# Reading a nanobody interface on a DUF6932 family protein, one edit at a time

The target is a DUF6932 family protein from Rhodococcus, possibly one domain of a longer chain. The binder is a nanobody, a single antibody domain that usually meets its target through three loops, CDR1 to CDR3. Both chains are numbered sequentially from their first residue.

Target sequence: MTHTETGDLLLTPGRVRMPIEQVCDVWGFNEHRRELFKELETYLRLISKIITIEAYWLSGTLLTDKEFPSDVDVVLVINDELIENLAGGAKLLVTAEGLQELADRRRLRIDGYILPWMVRPSVAYQAKDEKYLLARGYWDDFWMRLRSVPKGETPVRTCALPRRGYVEVIVNGYR

Starting nanobody: QVQLQESGGGLVQPGGSLRLSCAASGTDFDSANLGWYRQAPGKERELVASIVLDILRSYAESVEGRFTISRDNVKNTLYLQMNSLKPEDTAMYYCRDDKSGSWGQGTQVTVSS

The predicted pose of the binder on its target:
């Protein structure tokens, strides 16, 4: 296991696939953190009643040595065809606004985002793929950042460098 | 297989109220994505109200403020309270378990003087 070799319980840059049990073993080192992981479990279970989650990506201060992170930052990776085929009010849940309302109403400290996963057999780029590729690149880039100035200060260029890795947890698997 | 049965429709004057019920039997009504739809003659079915995870409620613009969706988990029943009814609300009303795609048989609501 090569994560945490840099100190501060930081992964080396990249997306590291890890079972949730290992994530909890490494970053669940106090009661506050274990409560956040329980809240994440509840959050994922509720969403799974509505739509299949293929995987999720974790980053943020949870995956550091910070004693008391305020929340869990998670990107939900969900098959785009399943999102498109949602009926009724479930379309509202599978949005940034719906996820925020779920977290607020259930008092879960989860900051959730959705990455629609587009599986295309063709290797040829198509214009319809642009939003997906930009979003996937955005999360890969942002999830590898580590704030290099105190919170609230103007970001500097080093804040954008890929200075840490993030975790991918497989749930139902990419299909 | 889940069976959905609507009731509570009828004839009502403009401005009146009705409460629709949808009872589920058979499989688990533990679906977290429930809705009421309606279909007027010659028109497509449209979503009227939905409730997701017993928390998130949404309404079509035409009924906002007049209709209220609710659920009784003990009775395994979905409700639609319809107030300030207008002739435009005349339609066959259906409940649906949006996850399974199951539909009820429908209940007629007619708003006429």
């Amino acid at each position: 296991m090569t994560h945490t070799e840099t100190g501060d319980l930081l992964l080396t840059p990249g997306r590291v696939r890890m079972p949730i049990e290992q994530v909890c073993d490494v970053w669940g080192f106090n009661e506050h953190r274990r409560e956040l992981f329980k809240e994440l479990e509840t959050y994922l279970r509720l969403i799974s009643k509505i739509i299949t989650i293929e995987a999720y990506w974790l980053s943020g201060t949870l995956l550091t040595d910070k004693e008391f992170p305020s929340d869990v930052d998670v990107v939900l990776v969900i098959n785009d065809e399943l999102i498109e085929n949602l009926a009724g009010g479930a379309k509202l849940l599978v949005t940034a606004e719906g996820l925020q309302e779920l977290a607020d109403r259930r008092r879960l400290r989860i900051d959730g985002y959705i990455l629609p996963w587009m599986v295309r057999p063709s290797v040829a780029y198509q214009a319809k793929d642009e939003k997906y590729l930009l979003a996937r690149g955005y999360w890969d880039d942002f999830w590898m950042r580590l704030r290099s100035v105190p919170k609230g200060e103007t970001p500097v260029r080093t804040c954008a460098l890929p200075r840490r890795g993030y975790v991918e947890v497989i749930v139902n698997g990419y299909r | 297989q889940v069976q959905l049965q609507e009731s509570g429709g009828g004839l009502v004057q403009p401005g009146g109220s009705l409460r629709l019920s949808c009872a589920a039997s058979g499989t688990d009504f533990d679906s977290a994505n429930l809705g009421w739809y309606r279909q007027a003659p010659g028109k497509e079915r449209e979503l009227v109200a939905s409730i997701v995870l017993d928390i998130l409620r949404s309404y079509a613009e035409s009924v906002e403020g007049r209709f209220t969706i609710s659920r009784d988990n003990v009775k395994n029943t979905l409700y639609l309270q319809m107030n300030s009814l207008k002739p435009e609300d005349t339609a066959m009303y259906y409940c649906r378990d949006d996850k399974s795609g199951s539909w009820g048989q429908g209940t007629q609501v007619t708003v006429s003087s």

The target site is built from short stretches of helix and loop. Leu46, Ile50, Leu92, Leu93 and Leu102 give it a greasy character, while Ala87, Gly88, Gly89 and Ala90 form a small-residue stretch with accessible backbone. Charge sits around this: Lys49, Arg105 and Arg106 are basic, and Glu101 is acidic.

In the starting design, CDR2 does most of the work. The binder's Val52, Leu53, Ile55 and Leu56 lie against the target's leucines, Ile50 and the arginines. Asn33 in CDR1 hydrogen-bonds through its side chain to the backbone of the target's Ala87, and Lys99 in CDR3 does the same to the backbone of Lys49.

The structures are computed, and the effect of each edit is inferred from a structure prediction model's own judgement of the interface; nothing here is measured. Each mutant is compared with the parent sequence, meaning the best design so far.

## 1. L53Q and D98N, in CDR2 and CDR3

Here is what L53Q with D98N is predicted to do to this binder: it lowers affinity, by a large margin. In the parent sequence, Leu53 nestles among the target's Leu46, Lys49, Ile50 and Leu102, and Asp98 rests on Ala87. In the mutant, the model no longer settles on a docked arrangement, so there are no new contacts to compare. A likely reason is that glutamine's polar side chain suits this greasy pocket poorly, but the two edits came together and the blame can't be divided. The parent sequence stays.

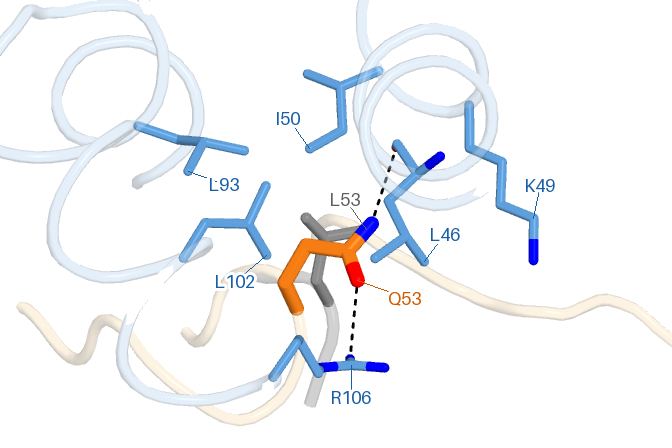
L53Q in close-up, with the old side chain gray, the new one orange, and the target's Leu46, Lys49, Ile50, Leu93, Leu102 and Arg106 blue. Dashes in these pictures mark polar contacts in a single prediction; a bond that most other predictions lack is treated as absent in the text.

## 2. V52A, in CDR2

Against the target, V52A makes for a better binder, the model predicts. Val52 touches the target's Ile50, Gly89 and Leu93; Ala52 keeps only Gly89. Yet the surroundings change: the binder's Ser50 side chain now hydrogen-bonds to the backbone of Gly89, Ile55 reaches Leu102, and Ser58 meets Gly88. In exchange, Leu47, Asp98 and Lys99 lose their listed contacts. The smaller side chain probably lets CDR2 sit better against the glycines. V52A is carried forward.

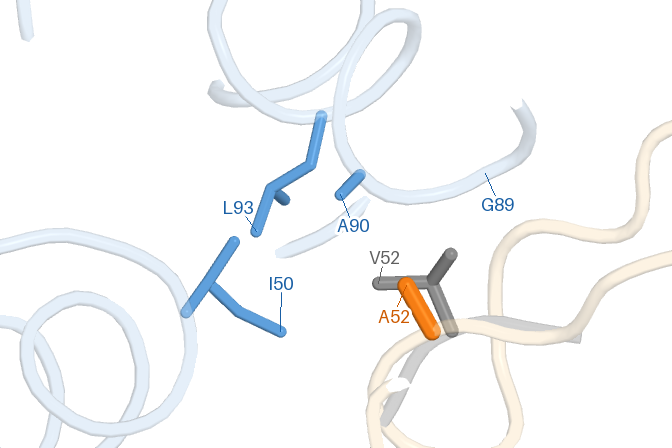
V52A in close-up, with the target's Ile50, Gly89, Ala90 and Leu93.

## 3. I55E, in CDR2

What is modeled here is I55E, and it appears to impair binding to the target badly. Ile55 lies against the target's Leu102, Arg105 and Arg106. On charge alone, a glutamate beside two arginines sounds attractive, but the model finds no dependable docked arrangement for the mutant. One plausible reading is that the position needs a greasy side chain against Leu102 more than it needs a negative charge. The edit is dropped.

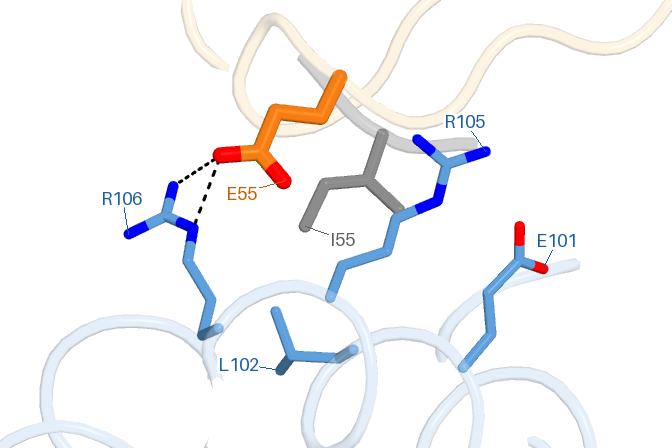
I55E in close-up, with the target's Glu101, Leu102, Arg105 and Arg106.

## 4. N33M, in CDR1

Following N33M, this binder is expected to bind the target much less tightly than the parent sequence. There, Asn33 packs against the target's Ile50 and hydrogen-bonds through its side chain to that residue's backbone. Methionine is greasy enough for Ile50, but its side chain can't replace that hydrogen bond, which may be why the predicted complex falls apart. The parent sequence is kept.

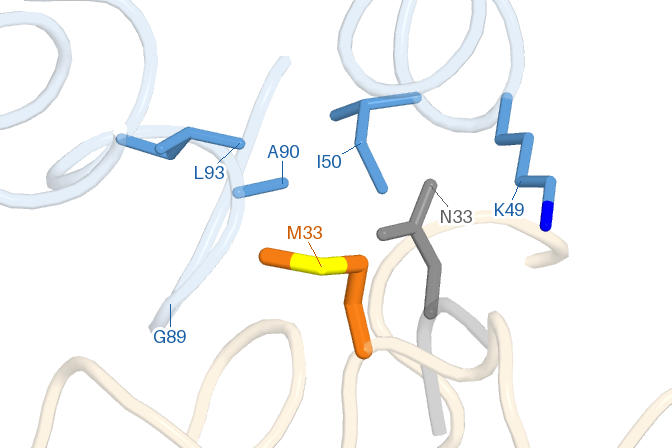
N33M in close-up, with the target's Lys49, Ile50, Gly89, Ala90 and Leu93.

## 5. L56F, in CDR2

The binder with L56F is a stronger predicted hit than the parent sequence. Leu56 touches only the target's Leu93 and Glu101. Phe56 keeps both and adds Gly89, Leu92, Gly98 and Leu102. Nearby, the binder's Ala32 picks up Lys49 and Ile50, while Ile55 lets go of Arg106. The larger aromatic ring probably fills a greasy space that leucine leaves partly empty. L56F joins the parent sequence.

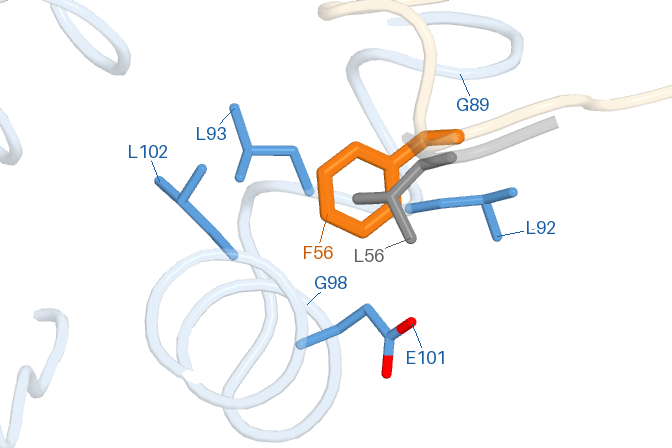
L56F in close-up, with the target's Gly89, Leu92, Leu93, Gly98, Glu101 and Leu102.

## 6. F56Y and S58G, in CDR2

Here is what F56Y with S58G is predicted to do to this binder: it keeps affinity about unchanged. Tyr56 holds most of phenylalanine's contacts, gives up its packing on the target's Leu102, and gains side-chain hydrogen bonds to the backbone of Gly98 and Leu102. Gly58 only grazes Gly88, Gly89 and Leu92, where Ser58 packs on Gly88. Ala32 also loses Ile50. Gains and losses may roughly cancel, though the pair alone can't show which edit does what. The parent sequence stays.

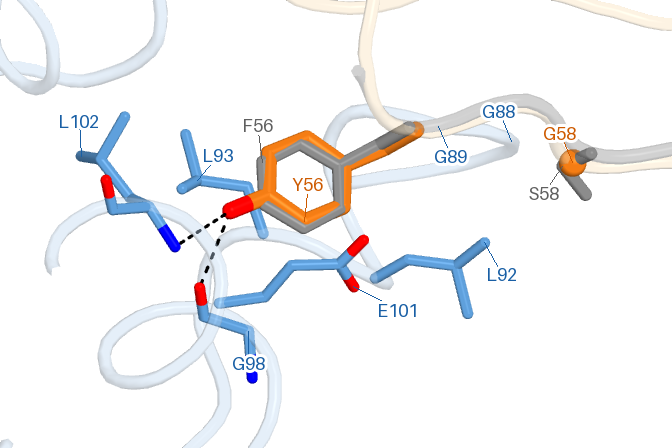
F56Y and S58G in close-up, with the target's Gly88, Gly89, Leu92, Leu93, Gly98, Glu101 and Leu102.

## 7. F56Y alone, in CDR2

Against the target, F56Y by itself makes for a worse binder in the prediction. Tyr56 has the same contacts as in the previous mutant, including the hydrogen bonds to the backbone of the target's Gly98 and Leu102. The likely cost is placing a polar hydroxyl in a mostly greasy pocket, which those bonds don't repay. Since the pair came out level, S58G seems to offset the loss in that setting, but its contacts don't explain how. Phe56 stays.

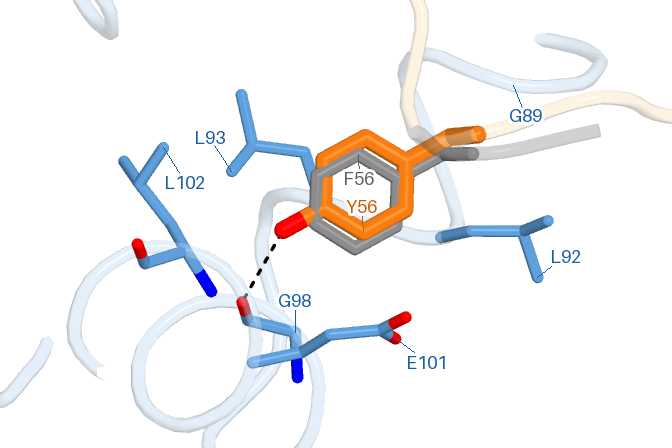
F56Y in close-up, with the target's Gly89, Leu92, Leu93, Gly98, Glu101 and Leu102.

## 8. S31P and K99R, in CDR1 and CDR3

What is modeled here is S31P with K99R, and the pair appears to enhance binding to the target. Position 31 has no steady target contact before or after. Position 99 changes more: Lys99 has no steady contact in the parent sequence, whereas Arg99 packs on the target's Lys49 and hydrogen-bonds through its side chain to the backbone of Ser48. Asn33 regains Ile50 as Ala32 loses it. The new arginine contacts may account for the gain, but neither edit is tested alone, so proline could contribute too. Both are carried forward.

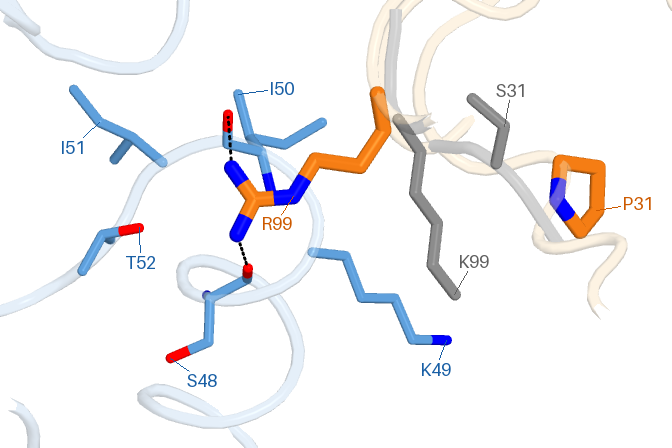
S31P and K99R in close-up, with the target's Ser48, Lys49, Ile50, Ile51 and Thr52.

## 9. F56G, in CDR2

Following F56G, this binder is predicted to bind the target far less tightly than the parent sequence. Phe56 touches six target residues; Gly56 just grazes Gly89 and Leu92. Ala52 gains Leu93 and Ile55 gains Glu101, but Arg99 loses its packing on Lys49, and the binder's Arg57 ends up near the target's Arg105, a pairing of like charges. The simplest inference is that removing the ring leaves a hole the neighbors can't fill. Phe56 stays.

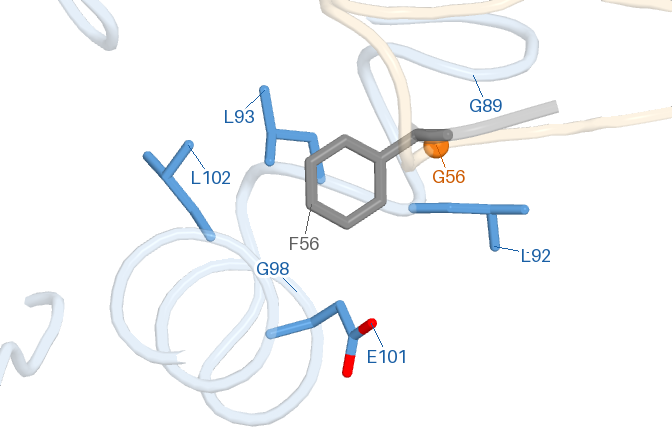
F56G in close-up, with the target's Gly89, Leu92, Leu93, Gly98, Glu101 and Leu102.

## 10. D30N and L53R, in CDR1 and CDR2

The binder with D30N and L53R is a much weaker predicted hit than the parent sequence. There, Asp30 packs on the target's Lys49. Leu53 sits among Leu46, Ile50, Leu93 and Leu102, and its own backbone hydrogen-bonds to Arg106. The mutant has no reliable docked arrangement. A charged arginine probably fits poorly among those greasy residues, and D30N also removes a negative charge next to Lys49. The two effects can't be separated, and neither edit is kept.

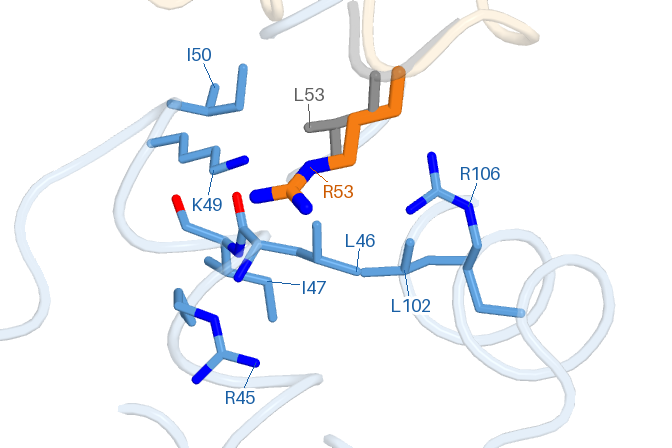
L53R laid onto the earlier design's pose, with the target's Arg45, Leu46, Ile47, Lys49, Ile50, Leu102 and Arg106.

## 11. R57I, in CDR2

Here is what R57I is predicted to do to this binder: it keeps affinity about unchanged. Arg57 only brushes the target's Leu92, and Ile57 does the same. With so little contact on either side of the edit, swapping a charged side chain for a greasy one probably has little to act on. The parent sequence keeps its arginine.

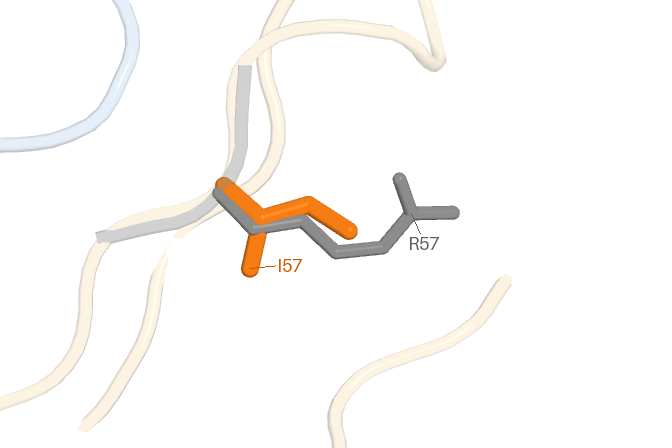
R57I in close-up, where no target residue is near enough to be drawn.

## 12. N33R and S58Y, in CDR1 and CDR2

Against the target, N33R with S58Y makes for a far worse binder, according to the model. Locally this is surprising. Arg33 hydrogen-bonds through its side chain to the backbone of the target's Ile50 and packs on Ile50 and Ala90, and Tyr58 still packs on Gly88. The losses lie next door: Leu53 gives up Leu93 and Leu102 for Lys49, and Ile55 gives up Leu102. Two bulkier side chains may be pushing CDR2 out of its greasy seat, though which one matters more is unknown. The parent sequence stays.

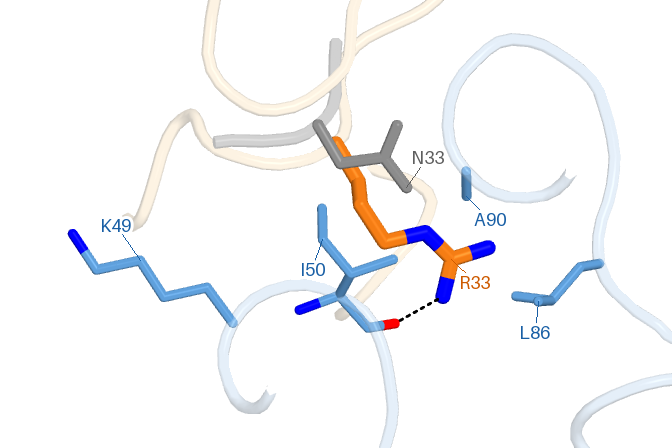
N33R in close-up, with the target's Lys49, Ile50, Leu86 and Ala90.

## 13. S50P and A52V, in CDR2

What is modeled here is S50P with A52V, and it appears to impair binding to the target severely. Pro50 packs on Gly89 but loses the side-chain hydrogen bond that Ser50 makes to that residue's backbone. Val52 recovers Ile50 beside Gly89. Leu47, Leu53 and Asp98 each gain a contact, yet Phe56 loses Gly89 and Leu102, and Ile55 loses Leu102. Proline's side chain can't make serine's hydrogen bond, which probably hurts, but the share due to valine is unresolved. Ser50 and Ala52 remain.

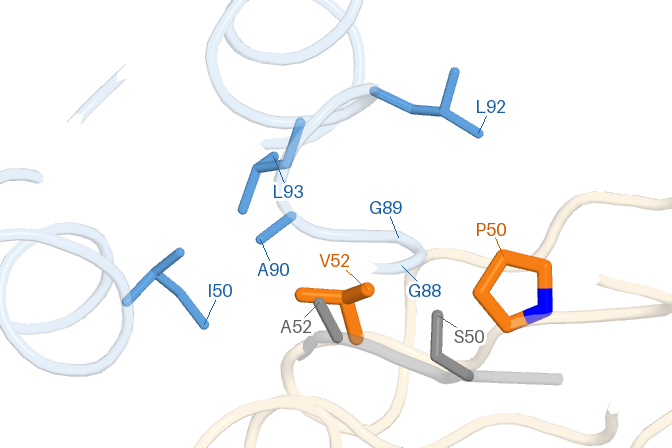
S50P and A52V in close-up, with the target's Ile50, Gly88, Gly89, Ala90, Leu92 and Leu93.

## 14. L53I and R99D, in CDR2 and CDR3

Following L53I and R99D, this binder is expected to bind the target less tightly than the parent sequence. Ile53 keeps Ile50, Leu93, Leu102 and the backbone hydrogen bond to Arg106, but loses Leu46. Asp99 barely reaches Lys49 and drops arginine's hydrogen bond to the backbone of Ser48. The shorter aspartate probably can't replace arginine's reach, even with a charge opposite to lysine's. Since both positions lose something, the blame stays shared, and the parent sequence is unchanged.

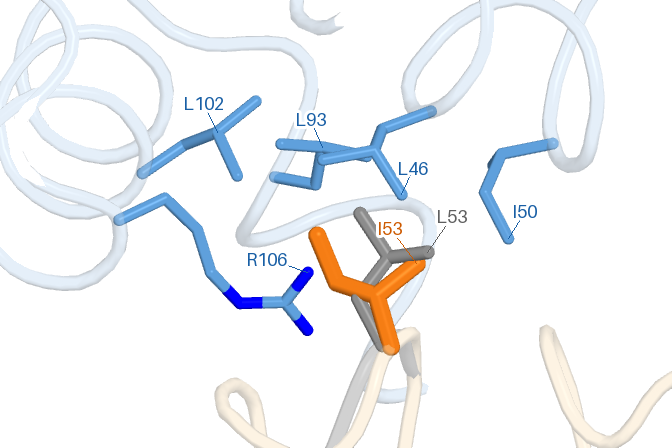
L53I in close-up, with the target's Leu46, Ile50, Leu93, Leu102 and Arg106.

## 15. R57L, in CDR2

The binder with R57L is a predicted hit comparable to the parent sequence. Leu57, like Arg57, only skims the target's Leu92. Elsewhere, Arg99 loses its hydrogen bond to the backbone of Ser48, yet the predicted outcome hardly moves, and the contacts don't explain why. Position 57 itself probably lies too far from the target for its side chain to matter much. Arg57 is retained.

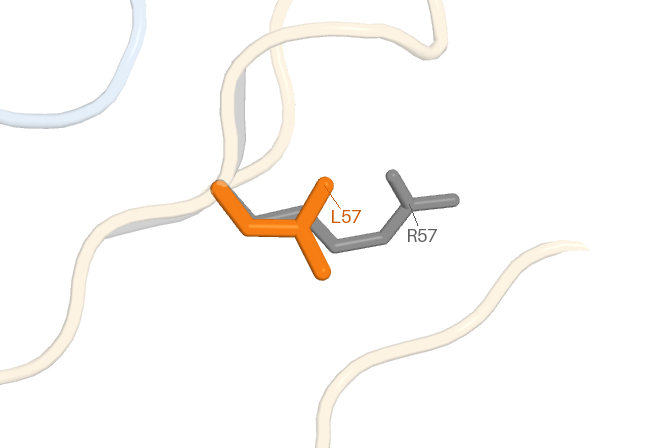
R57L in close-up, where no target residue is near enough to be drawn.

## 16. S50Y, in CDR2

Here is what S50Y is predicted to do to this binder: it lowers affinity, and by a lot. Ser50 is small and hydrogen-bonds through its side chain to the backbone of the target's Gly89. With Tyr50, the model finds no trustworthy docked arrangement. The likeliest reason is size: a large aromatic ring has little room where a serine fits closely. The parent sequence stands.

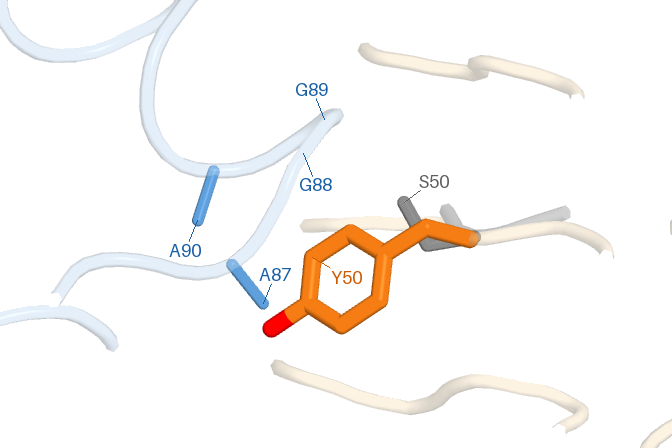
S50Y in close-up, with the target's Ala87, Gly88, Gly89 and Ala90.

## The final design

The overall best is the starting nanobody with V52A, L56F, S31P and K99R. It is predicted to be far better than the start, with a confidently modeled interface.

Final nanobody: QVQLQESGGGLVQPGGSLRLSCAASGTDFDPANLGWYRQAPGKERELVASIALDIFRSYAESVEGRFTISRDNVKNTLYLQMNSLKPEDTAMYYCRDDRSGSWGQGTQVTVSS

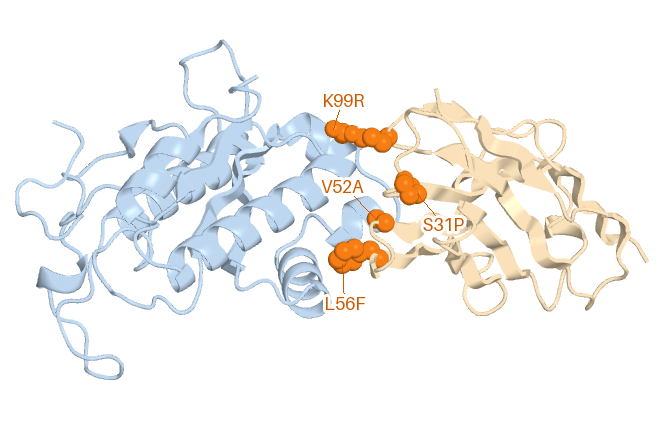
The whole final complex, with the target pale blue, the binder pale orange, and the side chains that differ from the start shown as orange spheres.

## What this target wants from a binder

The predictions favor a greasy CDR2 with one large aromatic. Position 56 is the clearest case: phenylalanine is favored over leucine, tyrosine and glycine, filling the space around the target's Leu92, Leu93 and Leu102. Ile55 also belongs here, since glutamate fails despite the nearby arginines. Leucine is the best residue seen at position 53. Glutamine, arginine and isoleucine all come with losses, though always alongside a second edit.

Where CDR2 meets the target's Gly88 and Gly89, small residues are favored. Alanine beats valine at position 52, and Ser50 combines small size with a useful hydrogen bond. Tyrosine there is strongly disfavored, and proline fails in company with A52V.

In CDR1, Asn33 pairs modest size with polarity. Methionine fails alone, and arginine fails alongside S58Y even with a hydrogen bond in place, so making that bond isn't enough. In CDR3, Arg99 looks useful for reaching Ser48 and Lys49, but its benefit is never separated from S31P.

Position 57 tolerates arginine, isoleucine or leucine, making it a reasonable place to adjust other properties. Above all, the predictions warn against putting charge or polarity into the leucine-rich pocket, and against adding bulk beside the glycines.